# Designing a minibinder against a universal stress protein

A tyrosine with a broad aromatic face sits on a short helix of our target, a universal stress family protein from Rhodobacterales. Around it lie a second tyrosine, a loop and a longer helix that mixes greasy and charged side chains. The binder is a 74-residue miniprotein built from strands and a helix.

Target sequence: MYKNILVPVAVDHGPHLGEVLGVARAVRAEGGTITVLTVAEAIPPYVSQYLPEGQDAKARDMIREELEGEFQDSPDVEVRVVTGHAGMTIVDFAKTHGVDCIVMHSHRPGLQDYFLGSTAARVVRHAPCSVHVVR

Starting binder: MRSRRALFTFIVRDERGNPAVREFRMSSSRARFLVASLEEVLEDSSFFRISDDVFLLRGRIRGKTIYLVIRLER

Co-folded model of the target and the binder:
């Protein structure tokens, strides 16, 4: 089983969060950690020039606070928020933090959408560790 | 998890009315935080829902008029 599990979630996560956490808990070794990671997209410079310095950090704090409130009934989960492109940032986080398993949802289901979404596809292709794609 | 995408059109009109227009795409969940951040710095800001999927933020800063148009995509 895995000692350092990463669960990437969108800021506006859907009803599938319980499913991905259930899988993460099922494959976690005793004493293992689960990190819920949200990637916040960076504001383009031509917009951010009108904002005070530290806007990205402020936005991450607001997102983290909201997510921490949602996970207060899950004390076994650490919440992290980072800025970047979703797929690349997830892969880079896994490399730099010694993640040995990524558990993520493939995409919201639809008739036309039985393939991996672009974020999940990039993660599966480039991850330095096992990837469990839910559904 | 998947977030819906949105097209953002950012328009800056200088003191002479000359426009600069940029477009970018981000997740729609990011839009809420961007609007809040801009509202903190814009004078006379107004946020409108133009249609089910289209929103407009308008305000002023440093003698310029700023428009941010947010169009939700599927």
């Amino acid at each position: 089983m895995y000692k350092n599990i990463l669960v990437p979630v969108a800021v506006d996560h859907g009803p599938h969060l319980g499913e991905v956490l259930g899988v993460a808990r099922a494959v976690r070794a005793e004493g293992g950690t689960i990190t819920v990671l949200t990637v916040a997209e960076a504001i383009p410079p031509y917009v951010s020039q009108y904002l005070p310095e530290g806007q990205d950090a402020k936005a991450r704090d607001m997102i983290r606070e909201e997510l921490e409130g949602e996970f207060q009934d899950s004390p076994d989960v650490e919440v992290r928020v980072v800025t970047g492109h979703a797929g690349m940032t997830i892969v880079d986080f896994a490399k730099t933090h010694g993640v040995d398993c990524i558990v993520m949802h493939s995409h919201r289901p639809g008739l036309q959408d039985y393939f991996l979404g672009s974020t999940a596809a990039r993660v599966v292709r480039h991850a330095p560790c096992s990837v469990h794609v839910v559904r | 998890m998947r977030s819906r995408r949105a097209l953002f059109t950012f328009i800056v009109r200088d003191e002479r009315g000359n426009p600069a227009v940029r477009e970018f795409r981000m997740s729609s969940s990011r839009a809420r935080f961007l609007v809040a951040s801009l509202e903190e710095v814009l004078e006379d800001s107004s946020f409108f829902r133009i249609s089910d999927d289209v929103f407009l933020l308008r305000g002023r800063i440093r003698g310029k008029t700023i428009y941010l148009v947010i169009r939700l995509e599927r």

Every structure and outcome here is a computer's estimate of the interface, with no lab measurement behind it.

At the start, the binder's strands meet the target's Y46 and Y50, while its helix runs past the target's I43, L51, M62 and I63. Swaps are always in the binder. Each variant is built on and compared with the reference, the best design so far.

1. If I introduce M1L and R22L, does binding go down? Prediction: yes, it drops sharply. In the reference, binder M1 only grazes the target's H13 and G14, while R22, on the second strand, lies against the target's Y46. Leucine lacks arginine's reach and its flat, charged tip, which suits an aromatic ring. That may matter, but the variant cannot be placed reliably, so neither swap can be singled out.

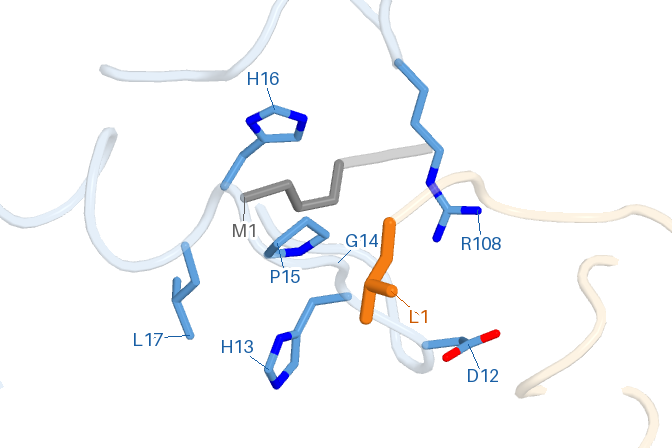
M1L overlaid on the earlier pose near target H13 and G14, with the old side chain gray, the new one orange and target residues blue. Dashes in these pictures mark polar contacts in a single prediction; the text goes by what most predictions agree on, which may be fewer bonds.

2. What verdict would you give M1Q with R4Q? Prediction: unfavourable, with binding far weaker. Both sit in the binder's opening loop, where M1 makes only glancing contact and R4 has no regular partner. The variant has no dependable binding position, and the old contacts do not explain why.

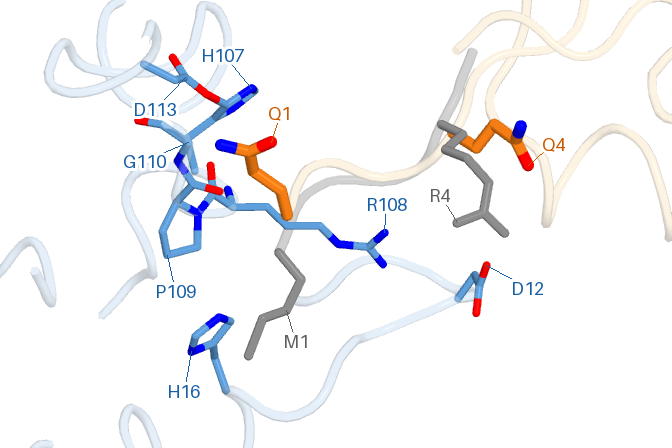
M1Q and R4Q overlaid on the earlier pose near target D12, H16 and R108.

3. True or false: with V12Y, L38V and K64L, the binder no longer binds as well as the reference. Prediction: true, by a wide margin. Binder V12 rests on the target's Y50, K64 brushes the same ring, and L38 meets the target's L51. Tyrosine could crowd the ring, and valine is both shorter than leucine and less comfortable in a helix. With the variant's placement uncertain, these remain guesses.

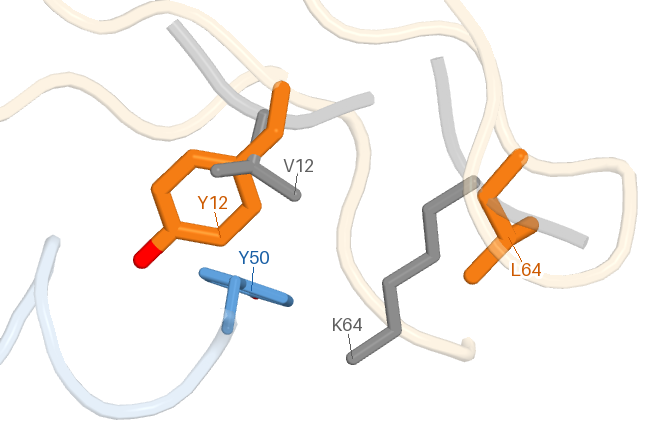
V12Y and K64L overlaid on the earlier pose beside target Y50.

4. What's the verdict on L34A with R62Y? Prediction: unfavourable, with weaker binding. L34, on the binder's helix, covers the target's I43, while loop residue R62 just reaches the target's Q49 and Y50. Trimming leucine to alanine plausibly leaves a hydrophobic gap, though no trustworthy arrangement emerges to confirm it.

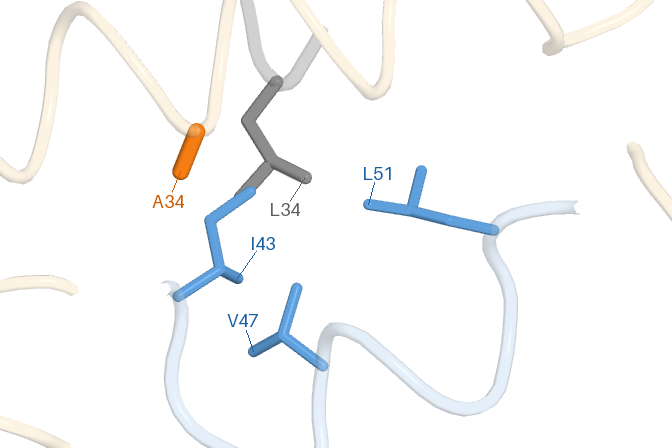
L34A beside target I43, V47 and L51.

5. In which direction do R2M and I66Y push binding? Prediction: steeply downward. Binder R2 has no lasting contact, whereas I66, on the fifth strand, sits against the target's Y50. A bulky tyrosine may not fit there, but the complex is too uncertain to tell.

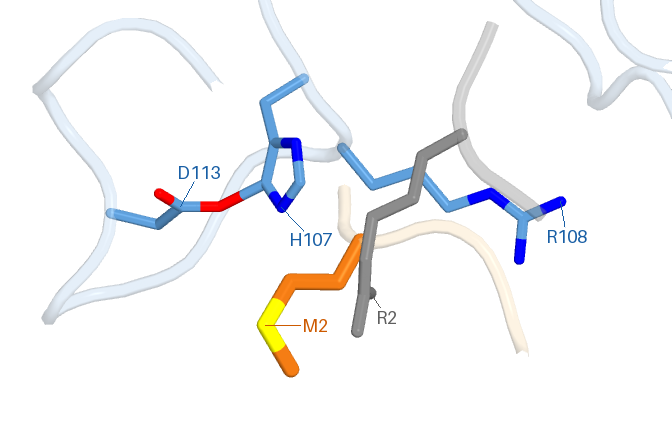
R2M overlaid on the earlier pose near target H107, R108 and D113.

6. If I introduce A20T and S37A, does binding go down? Prediction: no, it goes up. Binder position 20 stays clear of the target either way. A37 gives up serine's hydrogen bond to the target's Q55 but still nestles against that residue, so the bond seems dispensable. Alanine favors helices and threonine favors strands, so either swap might steady the fold. Both are carried into the new reference.

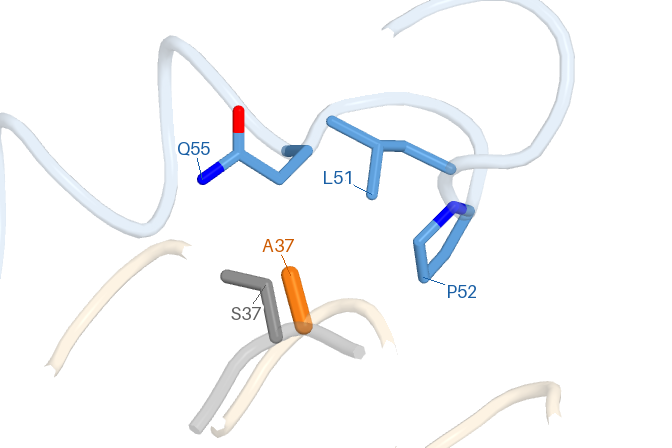
S37A beside target L51, P52 and Q55.

7. What verdict would you give F24Y with S27P? Prediction: unfavourable, and binding falls a long way. Binder F24 fits against the target's P44, Y46 and V47, and S27 makes a backbone hydrogen bond to the target's E41. Tyrosine brings a hydroxyl to a greasy patch, while proline restricts the backbone and removes its amide hydrogen. Either could hurt, and the variant finds no convincing fit.

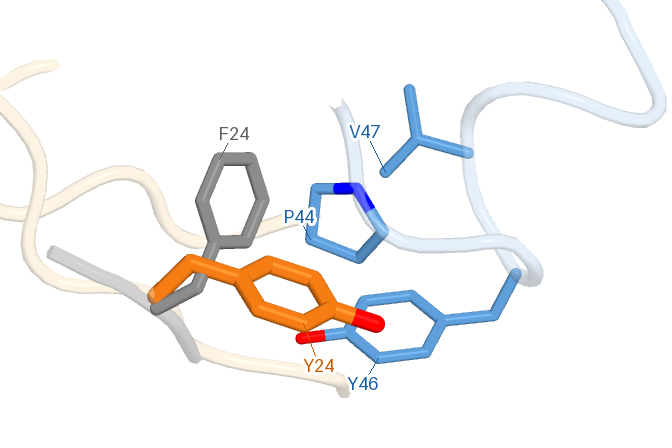
F24Y overlaid on the earlier pose near target P44, Y46 and V47.

8. True or false: with F10M and V69I, the binder no longer binds as well as the reference. Prediction: true, it binds less well. F10, on the binder's first strand, spans the target's Y46, V47 and Y50. Methionine keeps V47 and Y50 but loses Y46, and position 69 stays out of contact. Binder L34 and R62 pick up contacts with the target's V47 and Q49 backbone, respectively, apparently too little to replace a rigid aromatic ring.

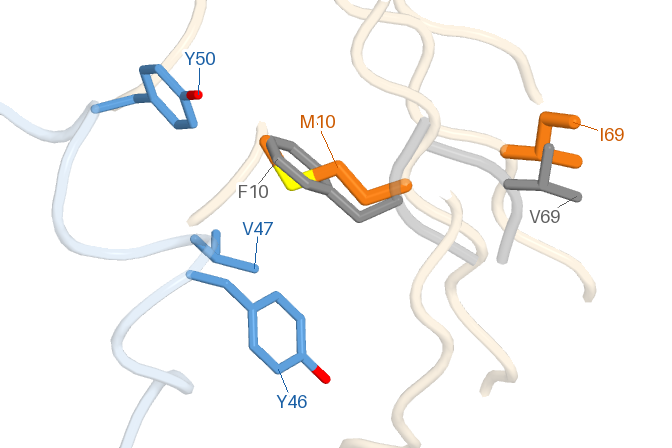
F10M and V69I, with target Y46, V47 and Y50.

9. What's the verdict on R22F, S29D and L38E? Prediction: unfavourable, with much weaker binding. These binder positions touch the target's Y46, D12 and L51, respectively. Aspartate would put like charges together at D12, and glutamate would set a charge against L51. Both look costly, though the variant's position is unresolved and R22F may contribute too.

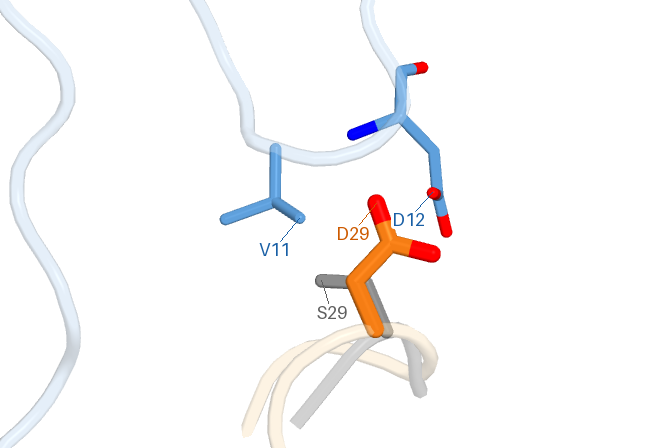
S29D overlaid on the earlier pose near target V11 and D12.

10. In which direction do F24M and L34F push binding? Prediction: far downward. Binder F24 loses the ring it holds against the target's P44, Y46 and V47, while position 34 gains one beside the target's I43 and L51. No reliable complex results. Both swaps stay hydrophobic, which suggests that shape matters here as well as greasiness.

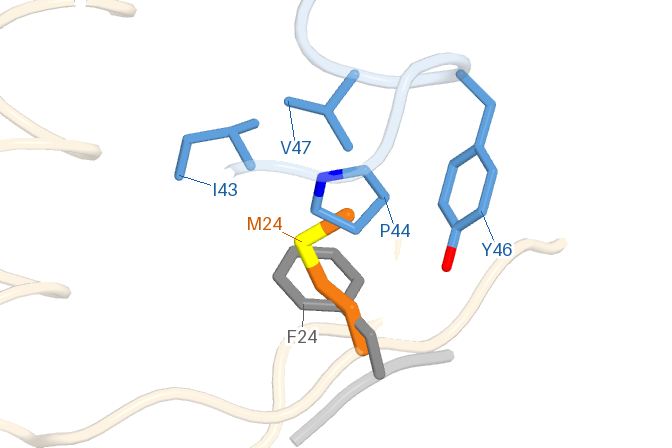
F24M overlaid on the earlier pose near target I43, P44, Y46 and V47.

11. If I introduce F33P, I61M and R74P, does binding go down? Prediction: no, it improves. Binder F33 touches the target's M62 and I63, whereas proline meets A59 and M62, and binder A36 now reaches M62 too. The compact ring may let the helices settle closer. M61 keeps the contact with the target's Y50. The gain comes despite losing position 74's backbone hydrogen bond to the target's Q112 and binder R30's salt bridge to the target's D56. All three swaps join the reference, with the credit undivided.

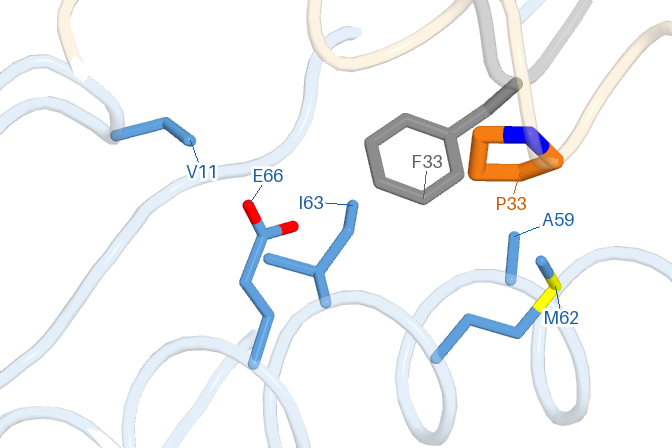
F33P beside target A59, M62 and I63.

12. What verdict would you give M26Q with R30V? Prediction: unfavourable, as binding drops heavily. Binder Q26 keeps the target's E41 and gains a hydrogen bond to the A42 backbone, but lets go of I43. V30 cannot make arginine's hydrogen bond to the target's E41 backbone and only skims I43. Binder A36 also leaves the target's M62. Uncovering I43 from both positions may outweigh the new bond.

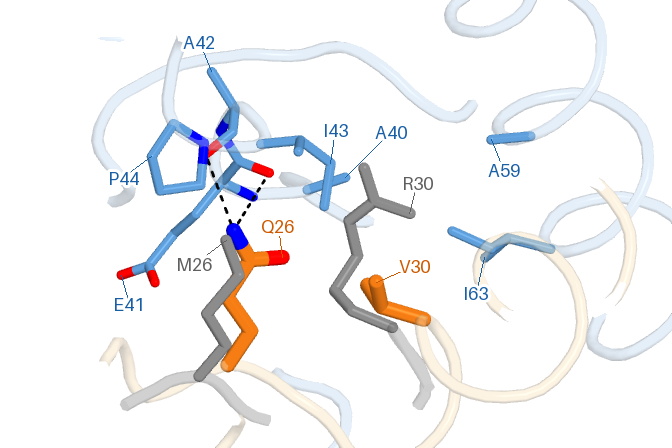
M26Q and R30V beside target E41, A42 and I43.

13. True or false: with S3Y and S29L, the binder no longer binds as well as the reference. Prediction: false, it binds much better. The serines touch only the target's D12 and V11. Binder Y3 instead lies against the target's V11 and L67 and hydrogen bonds to E66, while L29 reaches A40 and I63. Binder R30 regains the target's D56 and bonds to T83, and P33 picks up the target's I63. The larger side chains appear to fill a hydrophobic patch that the serines leave open. Both enter the reference.

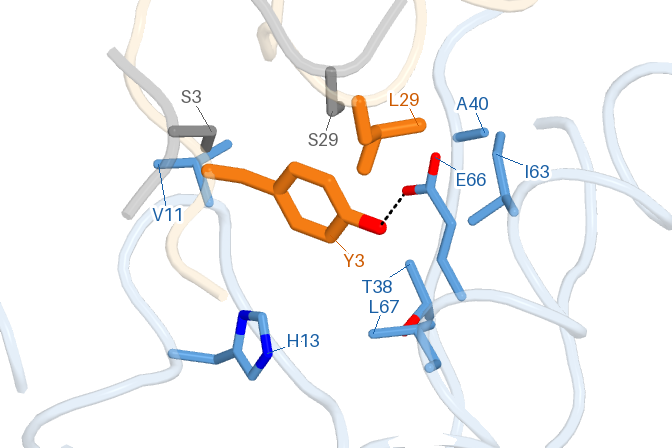
S3Y and S29L among target V11, A40, I63, E66 and L67.

14. What's the verdict on S27I with I66L? Prediction: unfavourable, and binding weakens. Binder position 27 goes from brushing the target's V11 to resting on A10, and L66 still meets the target's Y50. Binder Y3 adds the target's V9, but R30 loses its hydrogen bond to the target's T83. That loss may count, though the contacts offer no clear explanation.

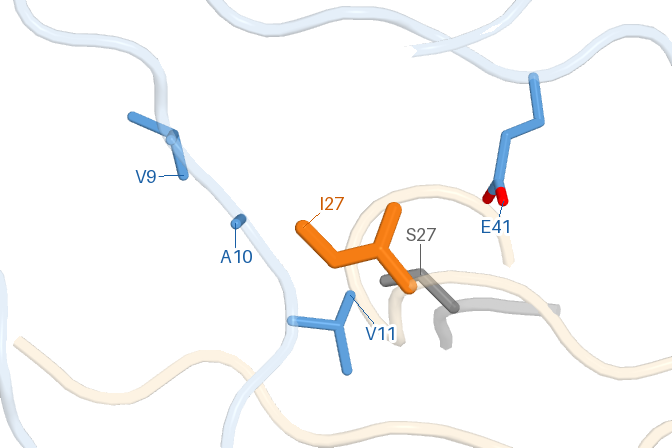
S27I near target V9, A10, V11 and E41.

15. In which direction do R2K, P33E and L38F push binding? Prediction: strongly downward. Binder position 2 remains unengaged. E33 keeps the target's A59 and M62 but loses I63, while F38 spreads from the target's L51 onto V47 and Y50. The binder moves, gaining some contacts but pulling Y3, L29 and R30 off the target's L67, I63 and T83, respectively. Extra bulk at 38 or charge at 33 could be levering it out of place.

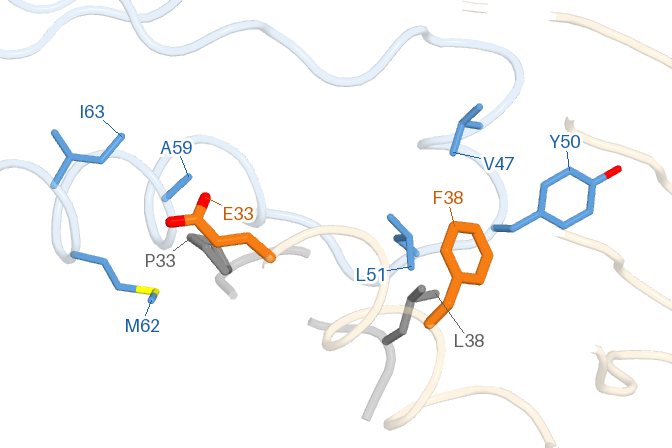
P33E and L38F with target V47, Y50, L51, A59, M62 and I63.

16. If I introduce R22E and R30A, does binding go down? Prediction: yes, it falls sharply. Binder R30 lies along the target's I43, pairs with D56 and hydrogen bonds to T83 and the E41 backbone. Alanine forfeits all this and merely grazes I63. E22 still touches the target's Y46 and adds V47, but the binder repositions, and its F24 and E23 backbone lose Y46. R30 looks like an anchor, although the reversed charge at 22 may share the blame.

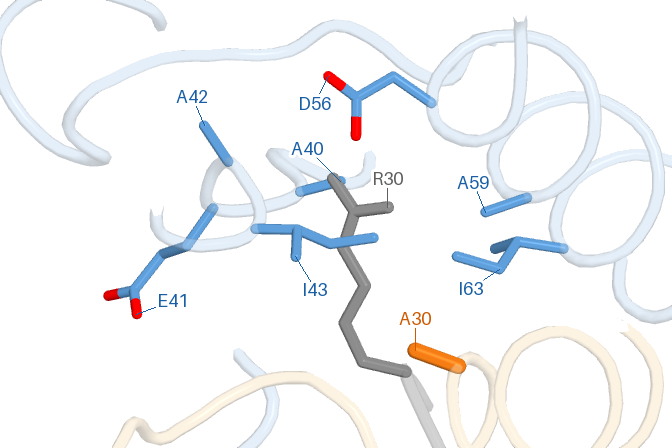
R30A among target E41, I43, D56 and I63.

17. What verdict would you give P33G with M61Q? Prediction: unfavourable, with a large loss of binding. Binder G33 abandons the target's A59, M62 and I63, retaining only a faint touch on Q55, and Q61 hardly reaches the target's Y50. The binder's hold on target L67 and T83 slips too. Removing hydrophobic cover from both patches is a plausible cause, and glycine may also loosen the helix.

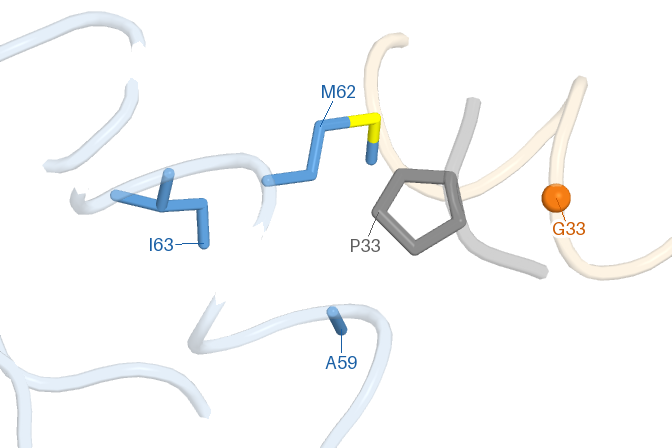
P33G beside target A59, M62 and I63.

18. True or false: with R30H and E40L, the binder no longer binds as well as the reference. Prediction: true, binding is weaker. Binder H30 keeps the hydrogen bond to the target's E41 backbone and touches A40, but misses I43, D56 and T83. L40 trades a salt bridge with the target's K58 for glancing contacts, and binder I66 leaves the target's Y50. Histidine seems only a partial substitute for arginine, though the lost K58 pairing may matter as well.

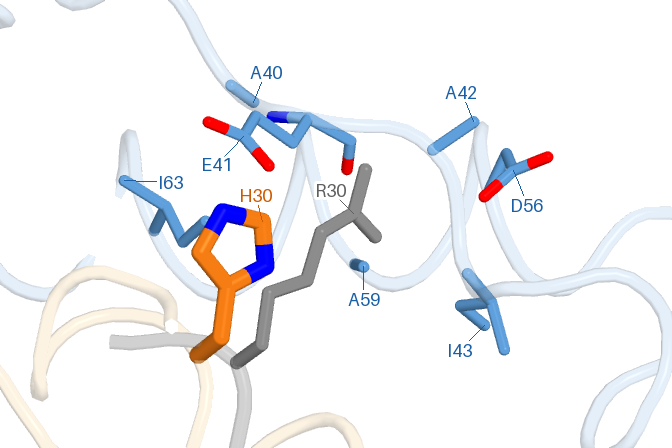
R30H among target A40, E41, I43 and D56.

19. What's the verdict on M1W with F10Y? Prediction: unfavourable, and by a lot. In this reference, binder M1 lies along the target's E66 and E70, and F10 sits against V47 and Y50. Tryptophan adds bulk, and tyrosine may bury a hydroxyl without a partner. The variant cannot be positioned with confidence, so the cause stays open.

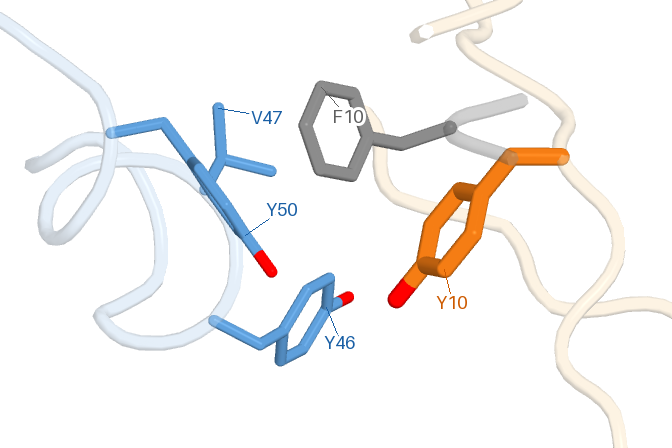
F10Y overlaid on the earlier pose near target Y46, V47 and Y50.

The best design is variant 13, which carries S3Y, A20T, S29L, F33P, S37A, I61M and R74P. It has a confidently modelled interface and is predicted to bind far better than the start.

Final binder: MRYRRALFTFIVRDERGNPTVREFRMSSLRARPLVAALEEVLEDSSFFRISDDVFLLRGRMRGKTIYLVIRLEP

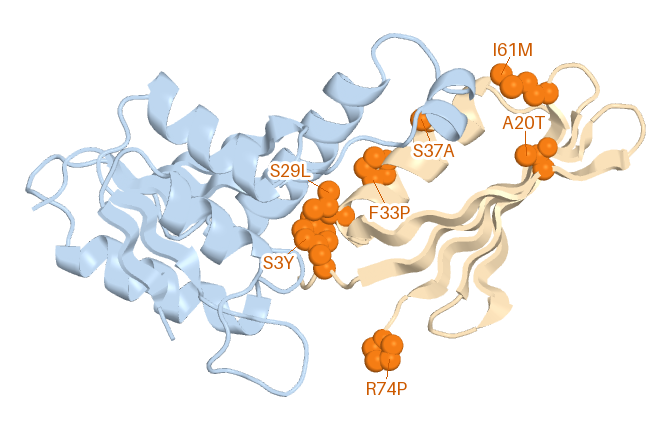
The final complex, with the target pale blue, the binder pale orange and side chains that differ from the start as orange spheres.

So what does this target want? Since the swaps come in groups, the lessons about single positions are inferences. Around the target's Y46, V47 and Y50, the predictions favor phenylalanine at binder positions 10 and 24, arginine at 22 and nonpolar side chains at 12, 61 and 66. Leucines at binder 34 and 38 suit the target's I43 and L51.

Along the target's longer helix and the neighboring V11 and A40, they favor tyrosine at binder 3, leucine at 29, a compact proline at 33 and alanine at 37. Binder R30 ties together the target's E41, I43, D56 and T83, while binder R32 and E40 supply opposite charges for the target's E66 and K58.

The predictions argue against shortening R30, replacing either phenylalanine even conservatively, resizing the leucines at 34 and 38, or putting acids at 29, 33 or 38. They favor new hydrophobic contact where it fills open space and leaves the existing anchors seated.